# Side-chain replacements in a minibinder against an Algoriphagus DUF4258 protein

The target is a DUF4258 domain-containing protein from Algoriphagus.

Target sequence: MDFDFSIHSLEQMTSRGITNSQVIEVLKNPDQVIKESEVSDIEVYQSIFKNIQGGNYMIRVFVNRTKNPKLVVTVYKTTKVFKYWQNEGNL

Starting binder sequence: MKLRKVTRAEAKKYGYDRLYAADDDRDDYNTLRDYELIYPNASFDTLVNIAEGQGFEIFVRLAQ

Predicted starting complex, target first:
């Protein structure tokens, strides 16, 4: 499955210290894929990583699924894993 | 990067690339440009409501 990156997403990766390798891993093997709504163009691919101190952080990759290739519109990382983690496992 | 907390009213005079939705320790943040791209049909006020609902406050990036 192929993805393109917006200029904004590339800039955010640089400013937030998120590597291409991390984003590709999230897109290829996401821990969760979340739809913003049933009719939303945006899906969030997200995965948990360990920092060097052993703590958890999440990388969230926002993808417009209506483009071909699908378009990464932005990415960010957060230590607030439980805030965004979906416990039900359906969507 | 230096951030100053702003009210919603004050925030309206800045561009989305200079506005940040961040938590109290500023380790979890997005630009309002991120929100605009995620929710392209939302008004400024709606974007701030979304960010505040996620537990964020609004800041402006100071020069340099």
């Amino acid at each position: 499955m192929d993805f393109d990156f917006s200029i904004h997403s590339l800039e955010q990766m640089t400013s937030r210290g998120i590597t291409n390798s991390q984003v590709i891993e999230v897109l290829k093997n996401p821990d969760q894929v979340i739809k913003e709504s049933e009719v939303s163009d945006i899906e969030v691919y997200q995965s948990i990583f360990k920092n060097i101190q052993g703590g958890n952080y999440m990388i969230r990759v926002f993808v417009n699924r209506t483009k071909n290739p699908k378009l990464v519109v932005t990415v960010y990382k957060t230590t607030k894993v439980f805030k965004y983690w979906q416990n039900e496992g359906n969507l | 990067m230096k951030l100053r907390k702003v009210t919603r009213a004050e925030a309206k005079k800045y561009g989305y690339d200079r506005l940040y939705a961040a938590d109290d320790d500023r380790d979890d943040y997005n630009t309002l440009r991120d929100y605009e791209l995620i929710y392209p049909n939302a008004s400024f006020d709606t974007l701030v409501n979304i960010a505040e609902g996620q537990g964020f406050e609004i800041f402006v990036r100071l020069a340099q």

All structures and binding changes here are computed by a model, not measured.

## D23E

Binder Asp23, in a loop, lies against target Lys80 and forms a salt bridge with it. With D23E, the binder's predicted hold on the target loosens. The model cannot place this candidate reliably, so the contacts of Glu23 are unknown. Since the charge is preserved, the extra length may be the problem. The starting design remains the running best.

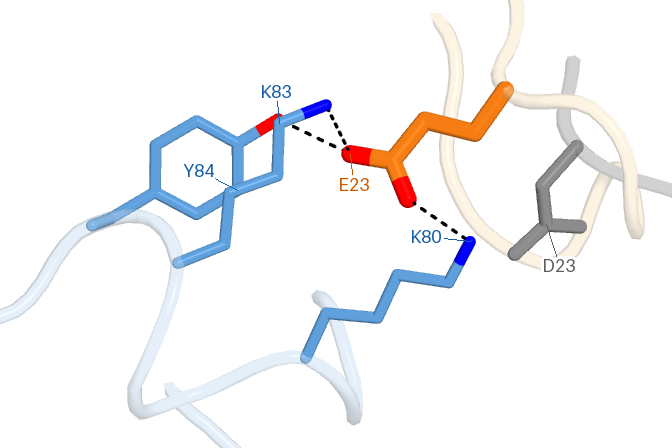
D23E, with the old side chain in gray, the new one in orange, and target Lys80, Lys83 and Tyr84 in blue. Each close-up shows one of several predicted models, with close polar atoms joined by dashes; the text follows the consensus of the predictions, so the two can differ.

## K12R

Lys12, in the binder's first helix, makes no lasting contact with the target. In the event of K12R, affinity will probably stay put. Arg12 is no more engaged, which fits an exchange of similar residues away from the interface. The replacement is not kept.

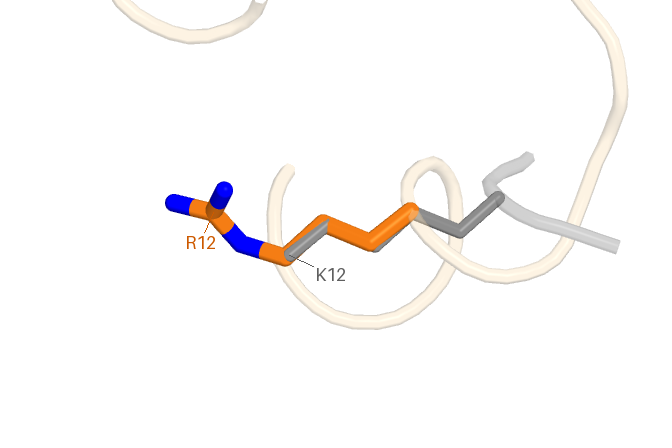
K12R, with no target residue close enough to draw.

## Y29H

Tyr29, on the binder's third strand, rests against target Arg16. From what the model says, Y29H likely diminishes binding. No dependable complex emerges. A tyrosine ring offers arginine a broad, electron-rich face, and the smaller histidine ring may be a poorer partner.

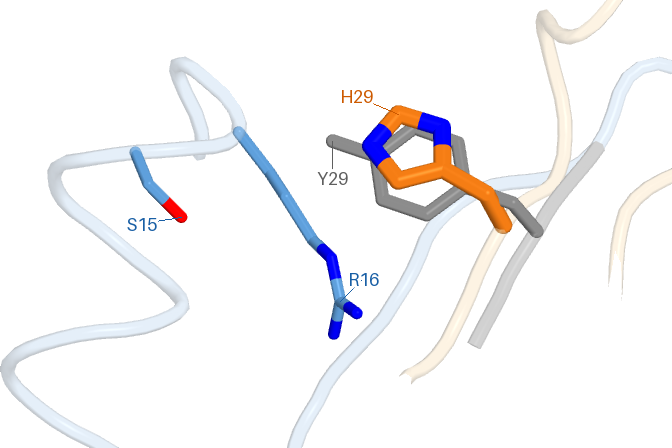
Y29H beside target Ser15 and Arg16.

## Y39A

Binder loop residue Tyr39 lies against target Glu36 and hydrogen-bonds to it. With Y39A, the modelled hold loosens sharply, and the binder's position becomes uncertain. Alanine has neither the ring nor the hydroxyl, so it probably gives up the packing and the hydrogen bond together.

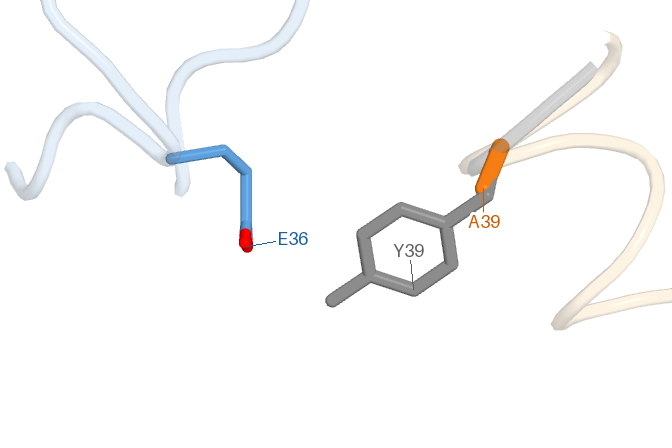
Y39A, laid onto the earlier design's pose, with target Glu36.

## G55P and F56L

In a binder loop, Gly55 grazes target Lys83, while Phe56 brushes target Lys83 and Tyr84. With G55P and F56L together, affinity is expected to decrease. The new contacts cannot be read reliably. Proline may forbid a backbone shape that glycine allows, but its effect cannot be separated from the loss of the aromatic ring.

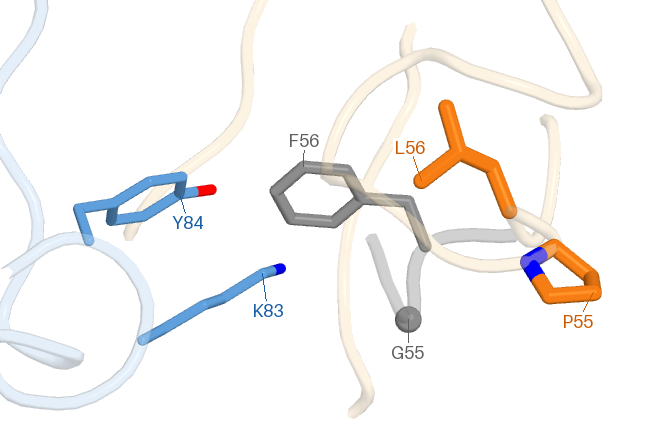
G55P and F56L, laid onto the earlier design's pose, with target Lys83 and Tyr84.

## D28L

Asp28, on the binder's third strand, hydrogen-bonds to target Thr78 and sits against both it and target Lys80. According to the model, D28L likely diminishes binding greatly. The candidate has no well-defined placement. Leucine's side chain cannot hydrogen-bond, and it probably suits this polar, positively charged patch poorly.

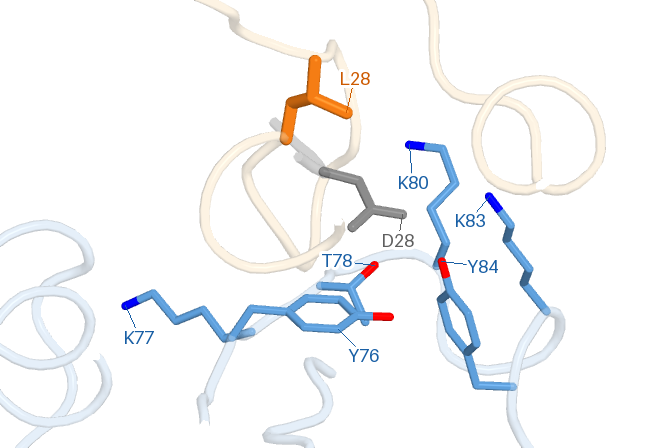
D28L, laid onto the earlier design's pose, with target Thr78, Lys80, Lys83 and Tyr84.

## L37D

Leu37, in the binder's second helix, leans on target His8. With L37D, the predicted hold loosens, and the bound arrangement is left in doubt. The histidine ring seems to favor a nonpolar surface here over a short carboxylate that is costly to take out of water.

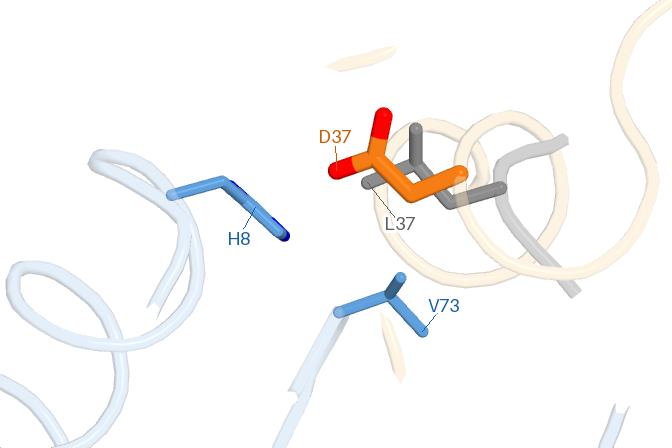
L37D near target His8 and Val73.

## D25E

Binder loop residue Asp25 forms a salt bridge with target Lys80. In the event of D25E, computed affinity decreases. Glu25 keeps that salt bridge, so the contacts do not explain the loss. One possibility is that the longer, more flexible side chain costs more to hold in place.

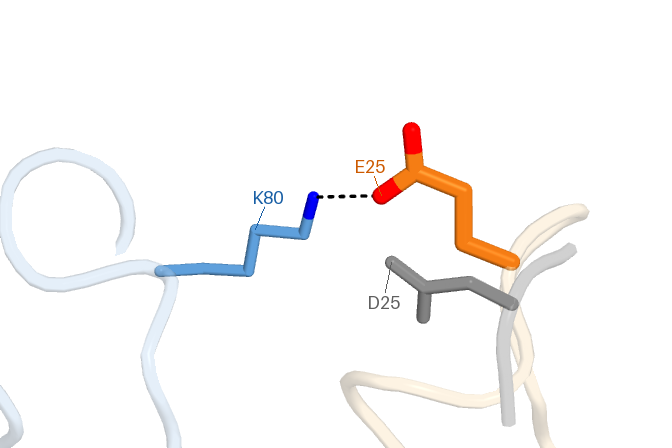
D25E with target Lys80.

## D27E

Asp27 sits in the same binder loop, with no consistent target contact. From what the model says, D27E likely has little effect on binding. Glu27 finds no steady partner either, which may be why the added length is tolerated. The starting design is still the running best.

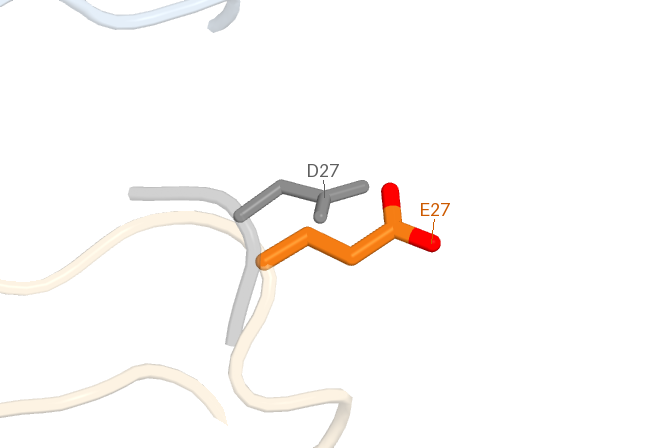
D27E, with no target residue near enough to show.

## N30V and D34G

Binder Asn30, on the third strand, touches target Tyr76. Binder Asp34, in the second helix, hydrogen-bonds to target His8 and Thr74, rests on that threonine, and forms a salt bridge with target Arg16. With N30V and D34G, the modelled hold loosens. The structure is too uncertain to interpret. Glycine removes a well-connected side chain and tends to destabilize helices, which could mask whatever valine does.

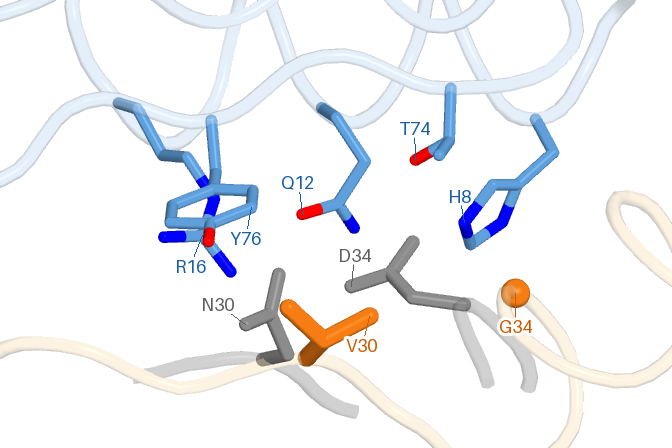
N30V and D34G with target His8, Gln12, Arg16, Thr74 and Tyr76.

## Y20D

Tyr20, on the binder's second strand, has no persistent contact with the target. After Y20D, affinity is expected to decrease. The model settles on no clear complex, and interface contacts offer no explanation. Exchanging an aromatic residue for aspartate, a poor strand former, may disturb the binder's own fold.

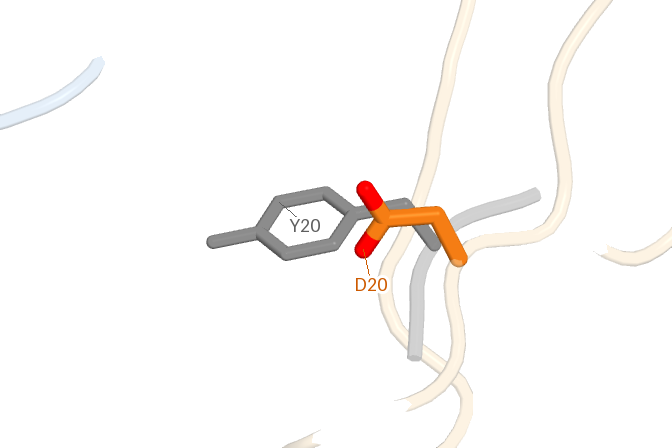
Y20D, with no target residue within drawing range.

## F56W

Binder loop residue Phe56 makes only glancing contact with target Lys83 and Tyr84. The model suggests that F56W diminishes binding severely. Where Trp56 would sit is unresolved. Since the old contact is so light, difficulty accommodating the bulky indole is a more plausible cause than a lost interaction.

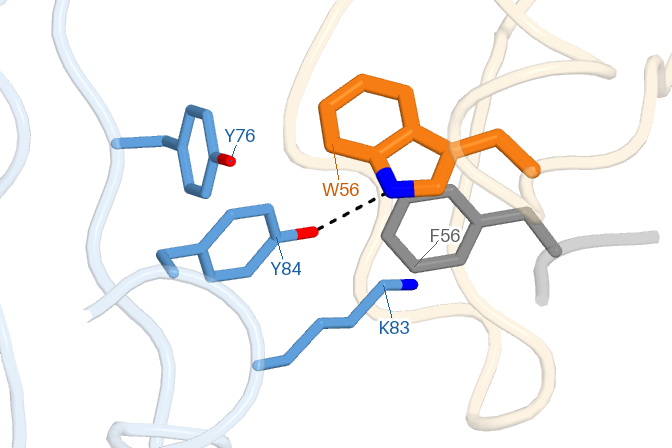
F56W with target Tyr76, Lys83 and Tyr84.

## D28E

This replacement lengthens binder Asp28, which hydrogen-bonds to target Thr78 and lies against target Lys80. With D28E, the predicted hold loosens. No trustworthy contacts are available for Glu28. The loss is milder than with leucine, suggesting that the negative charge helps but that aspartate's short reach matters too.

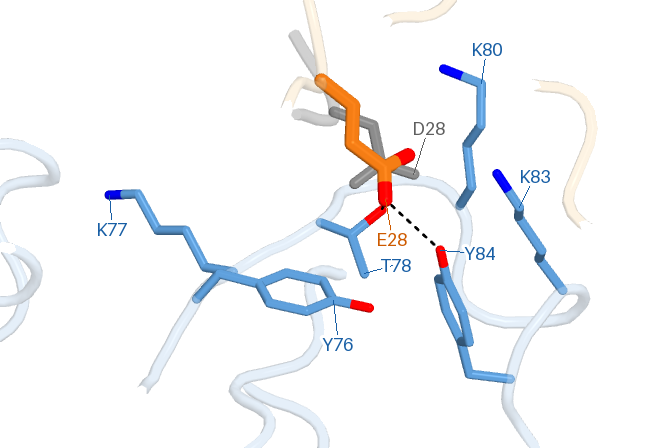
D28E among target Thr78, Lys80, Lys83 and Tyr84.

## D28Y and Y29Q

On the binder's third strand, Asp28 meets target Thr78 and Lys80, and Tyr29 meets target Arg16. In the event of D28Y and Y29Q, affinity will probably decrease. The binding geometry is not reliably predicted. Losing the compact acid at position 28, the ring at position 29, or both could account for the result.

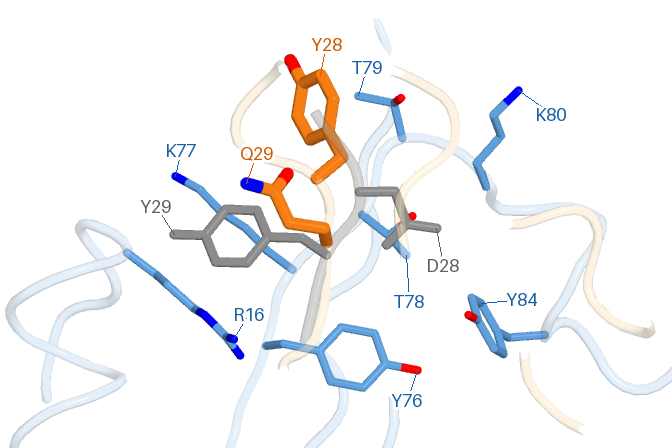
D28Y and Y29Q with target Arg16, Thr78, Lys80 and Tyr84.

## Y39A and F56H

Binder Tyr39 touches and hydrogen-bonds to target Glu36, while binder Phe56 skims target Lys83 and Tyr84. From what the model says, Y39A with F56H likely diminishes binding greatly. The new contacts remain undetermined. Y39A causes a large loss alone, so this candidate says little about histidine except that it provides no rescue.

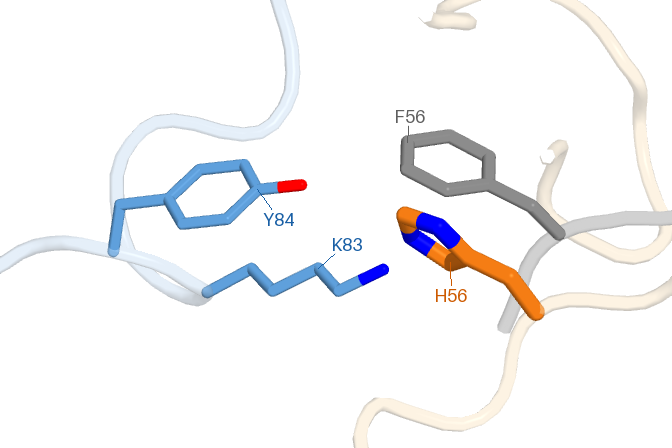
F56H with target Lys83 and Tyr84.

## N30L

Asn30, on the binder's third strand, lies against target Tyr76. With N30L, the modelled hold tightens greatly. Leu30 meets the same tyrosine, so the gain probably comes from a better match: a nonpolar side chain covers the aromatic ring without the cost of stripping water from an amide. Valine is also nonpolar, but it is shorter and its candidate also carries D34G. N30L is carried forward in the new running best.

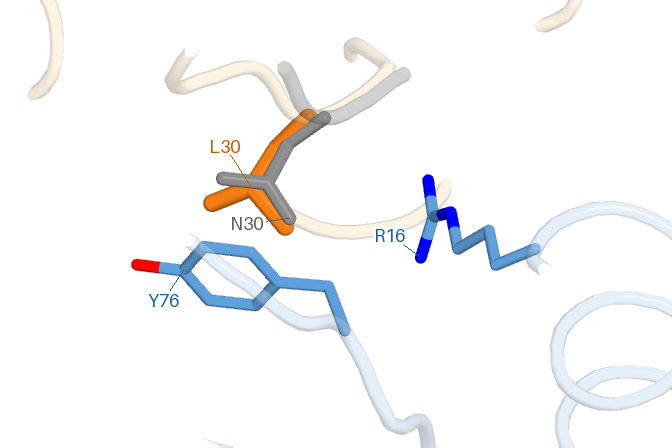
N30L with target Arg16 and Tyr76.

## Y16K and F56K

Both positions lie in binder loops: Tyr16 has no stable target contact, and Phe56 lightly touches target Lys83 and Tyr84. With Y16K and F56K, affinity is expected to increase.

Lys16 remains unengaged, while Lys56 hydrogen-bonds to target Tyr84. Elsewhere, binder Ile38 loses its contact with target Ile42. A slender side chain with a polar tip may suit position 56 better than a ring, although neither replacement is tested alone and the gain belongs to the pair. Both join N30L in the running best.

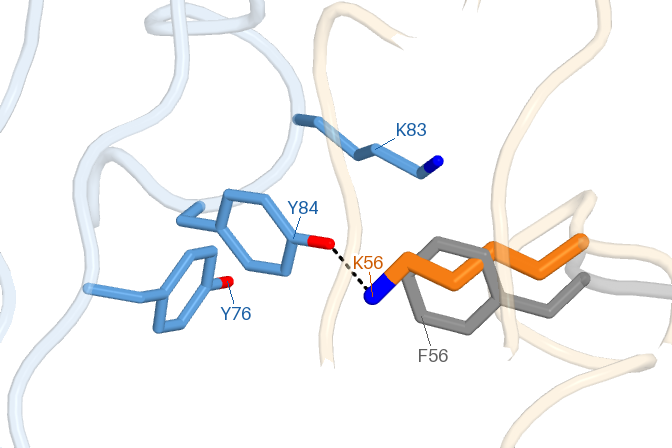
F56K with target Tyr76, Lys83 and Tyr84.

## D28E and D34N

In the running best, binder Asp28 hydrogen-bonds to target Thr78 and Tyr84, nestles against them and Lys80, and forms a salt bridge with target Lys83. Binder Asp34 still engages target His8, Arg16 and Thr74. According to the model, D28E with D34N likely diminishes binding sharply.

No credible placement is found. D28E is already unfavorable alone in the starting design and may disrupt this close polar fit, while the share due to Asn34 is unknown. Neither replacement is kept.

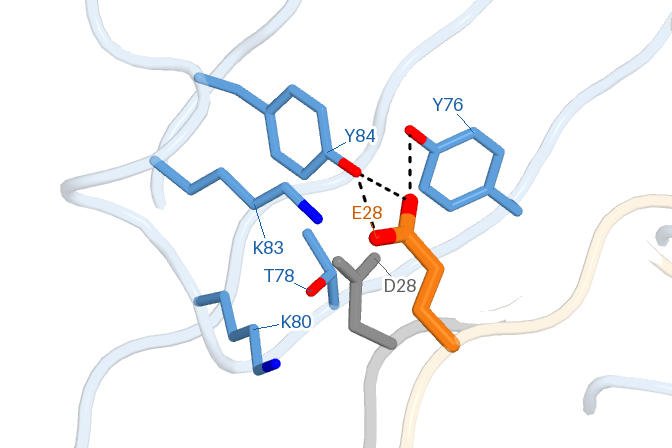
D28E with target Tyr76, Thr78, Lys80, Lys83 and Tyr84.

## D34Q

Asp34, in the binder's second helix, hydrogen-bonds to target His8 and Thr74 and pairs its charge with target Arg16. With D34Q, the predicted hold tightens.

Gln34 lies against target His8, Gln12 and Thr74, and hydrogen-bonds to target Gln12, Arg16, Thr74 and the backbone of Val75. Its longer reach, with an amide that both donates and accepts hydrogen bonds, seems to outweigh the loss of the salt bridge and the His8 hydrogen bond. Elsewhere, the backbone of binder Tyr29 gains a hydrogen bond to target Arg16. Binder Asp27 trades a backbone-to-backbone bond with target Thr79 for side-chain bonds to that residue's backbone and hydroxyl. D34Q is kept.

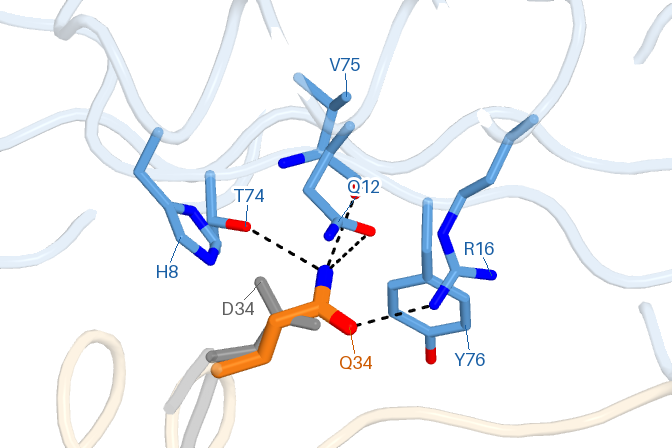
D34Q with target His8, Gln12, Arg16, Thr74, Val75 and Tyr76.

## The design with Y16K, N30L, D34Q and F56K

The best design overall carries these four replacements. It is predicted to bind far better than the starting design, and its interface is modelled with confidence.

Final binder sequence: MKLRKVTRAEAKKYGKDRLYAADDDRDDYLTLRQYELIYPNASFDTLVNIAEGQGKEIFVRLAQ

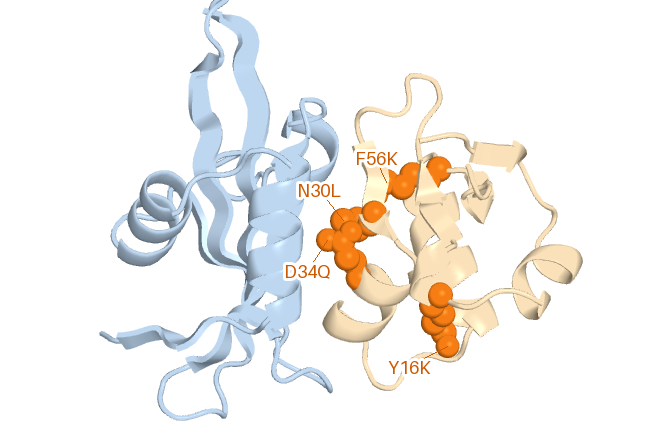
The whole final complex, with the target in pale blue, the binder in pale orange, and side chains that differ from the start as orange spheres.

## What this target wants from a binder

The predictions favor short acidic side chains facing the target's lysines. Binder Asp23, Asp25 and Asp27 form salt bridges with target Lys80, while binder Asp28 pairs with target Lys83 and hydrogen-bonds to target Thr78 and Tyr84. Charge alone appears insufficient, because glutamate does worse at positions 23, 25 and 28 and is tolerated only at 27, as tested in the starting design.

Along the binder's third strand and second helix, the model favors tyrosine at 29 against target Arg16, leucine at 30 against target Tyr76, and leucine at 37 against target His8. Position 34 does best with glutamine, a neutral hydrogen-bonding residue long enough to reach target Gln12 and the Val75 backbone. Binder Ile38 covers target Phe62 and Thr74, though no alternative is tested. In the loops, the predictions favor keeping binder Tyr39 against target Glu36, and they support Lys56 beside target Tyr84, with the caveat that it is tested only together with Y16K.

The single replacements most strongly disfavored are leucine at 28, alanine at 39 and tryptophan at 56. The predictions also argue against histidine at 29 and aspartate at 37 or 20, the last a reminder that a residue can matter without steadily touching the target.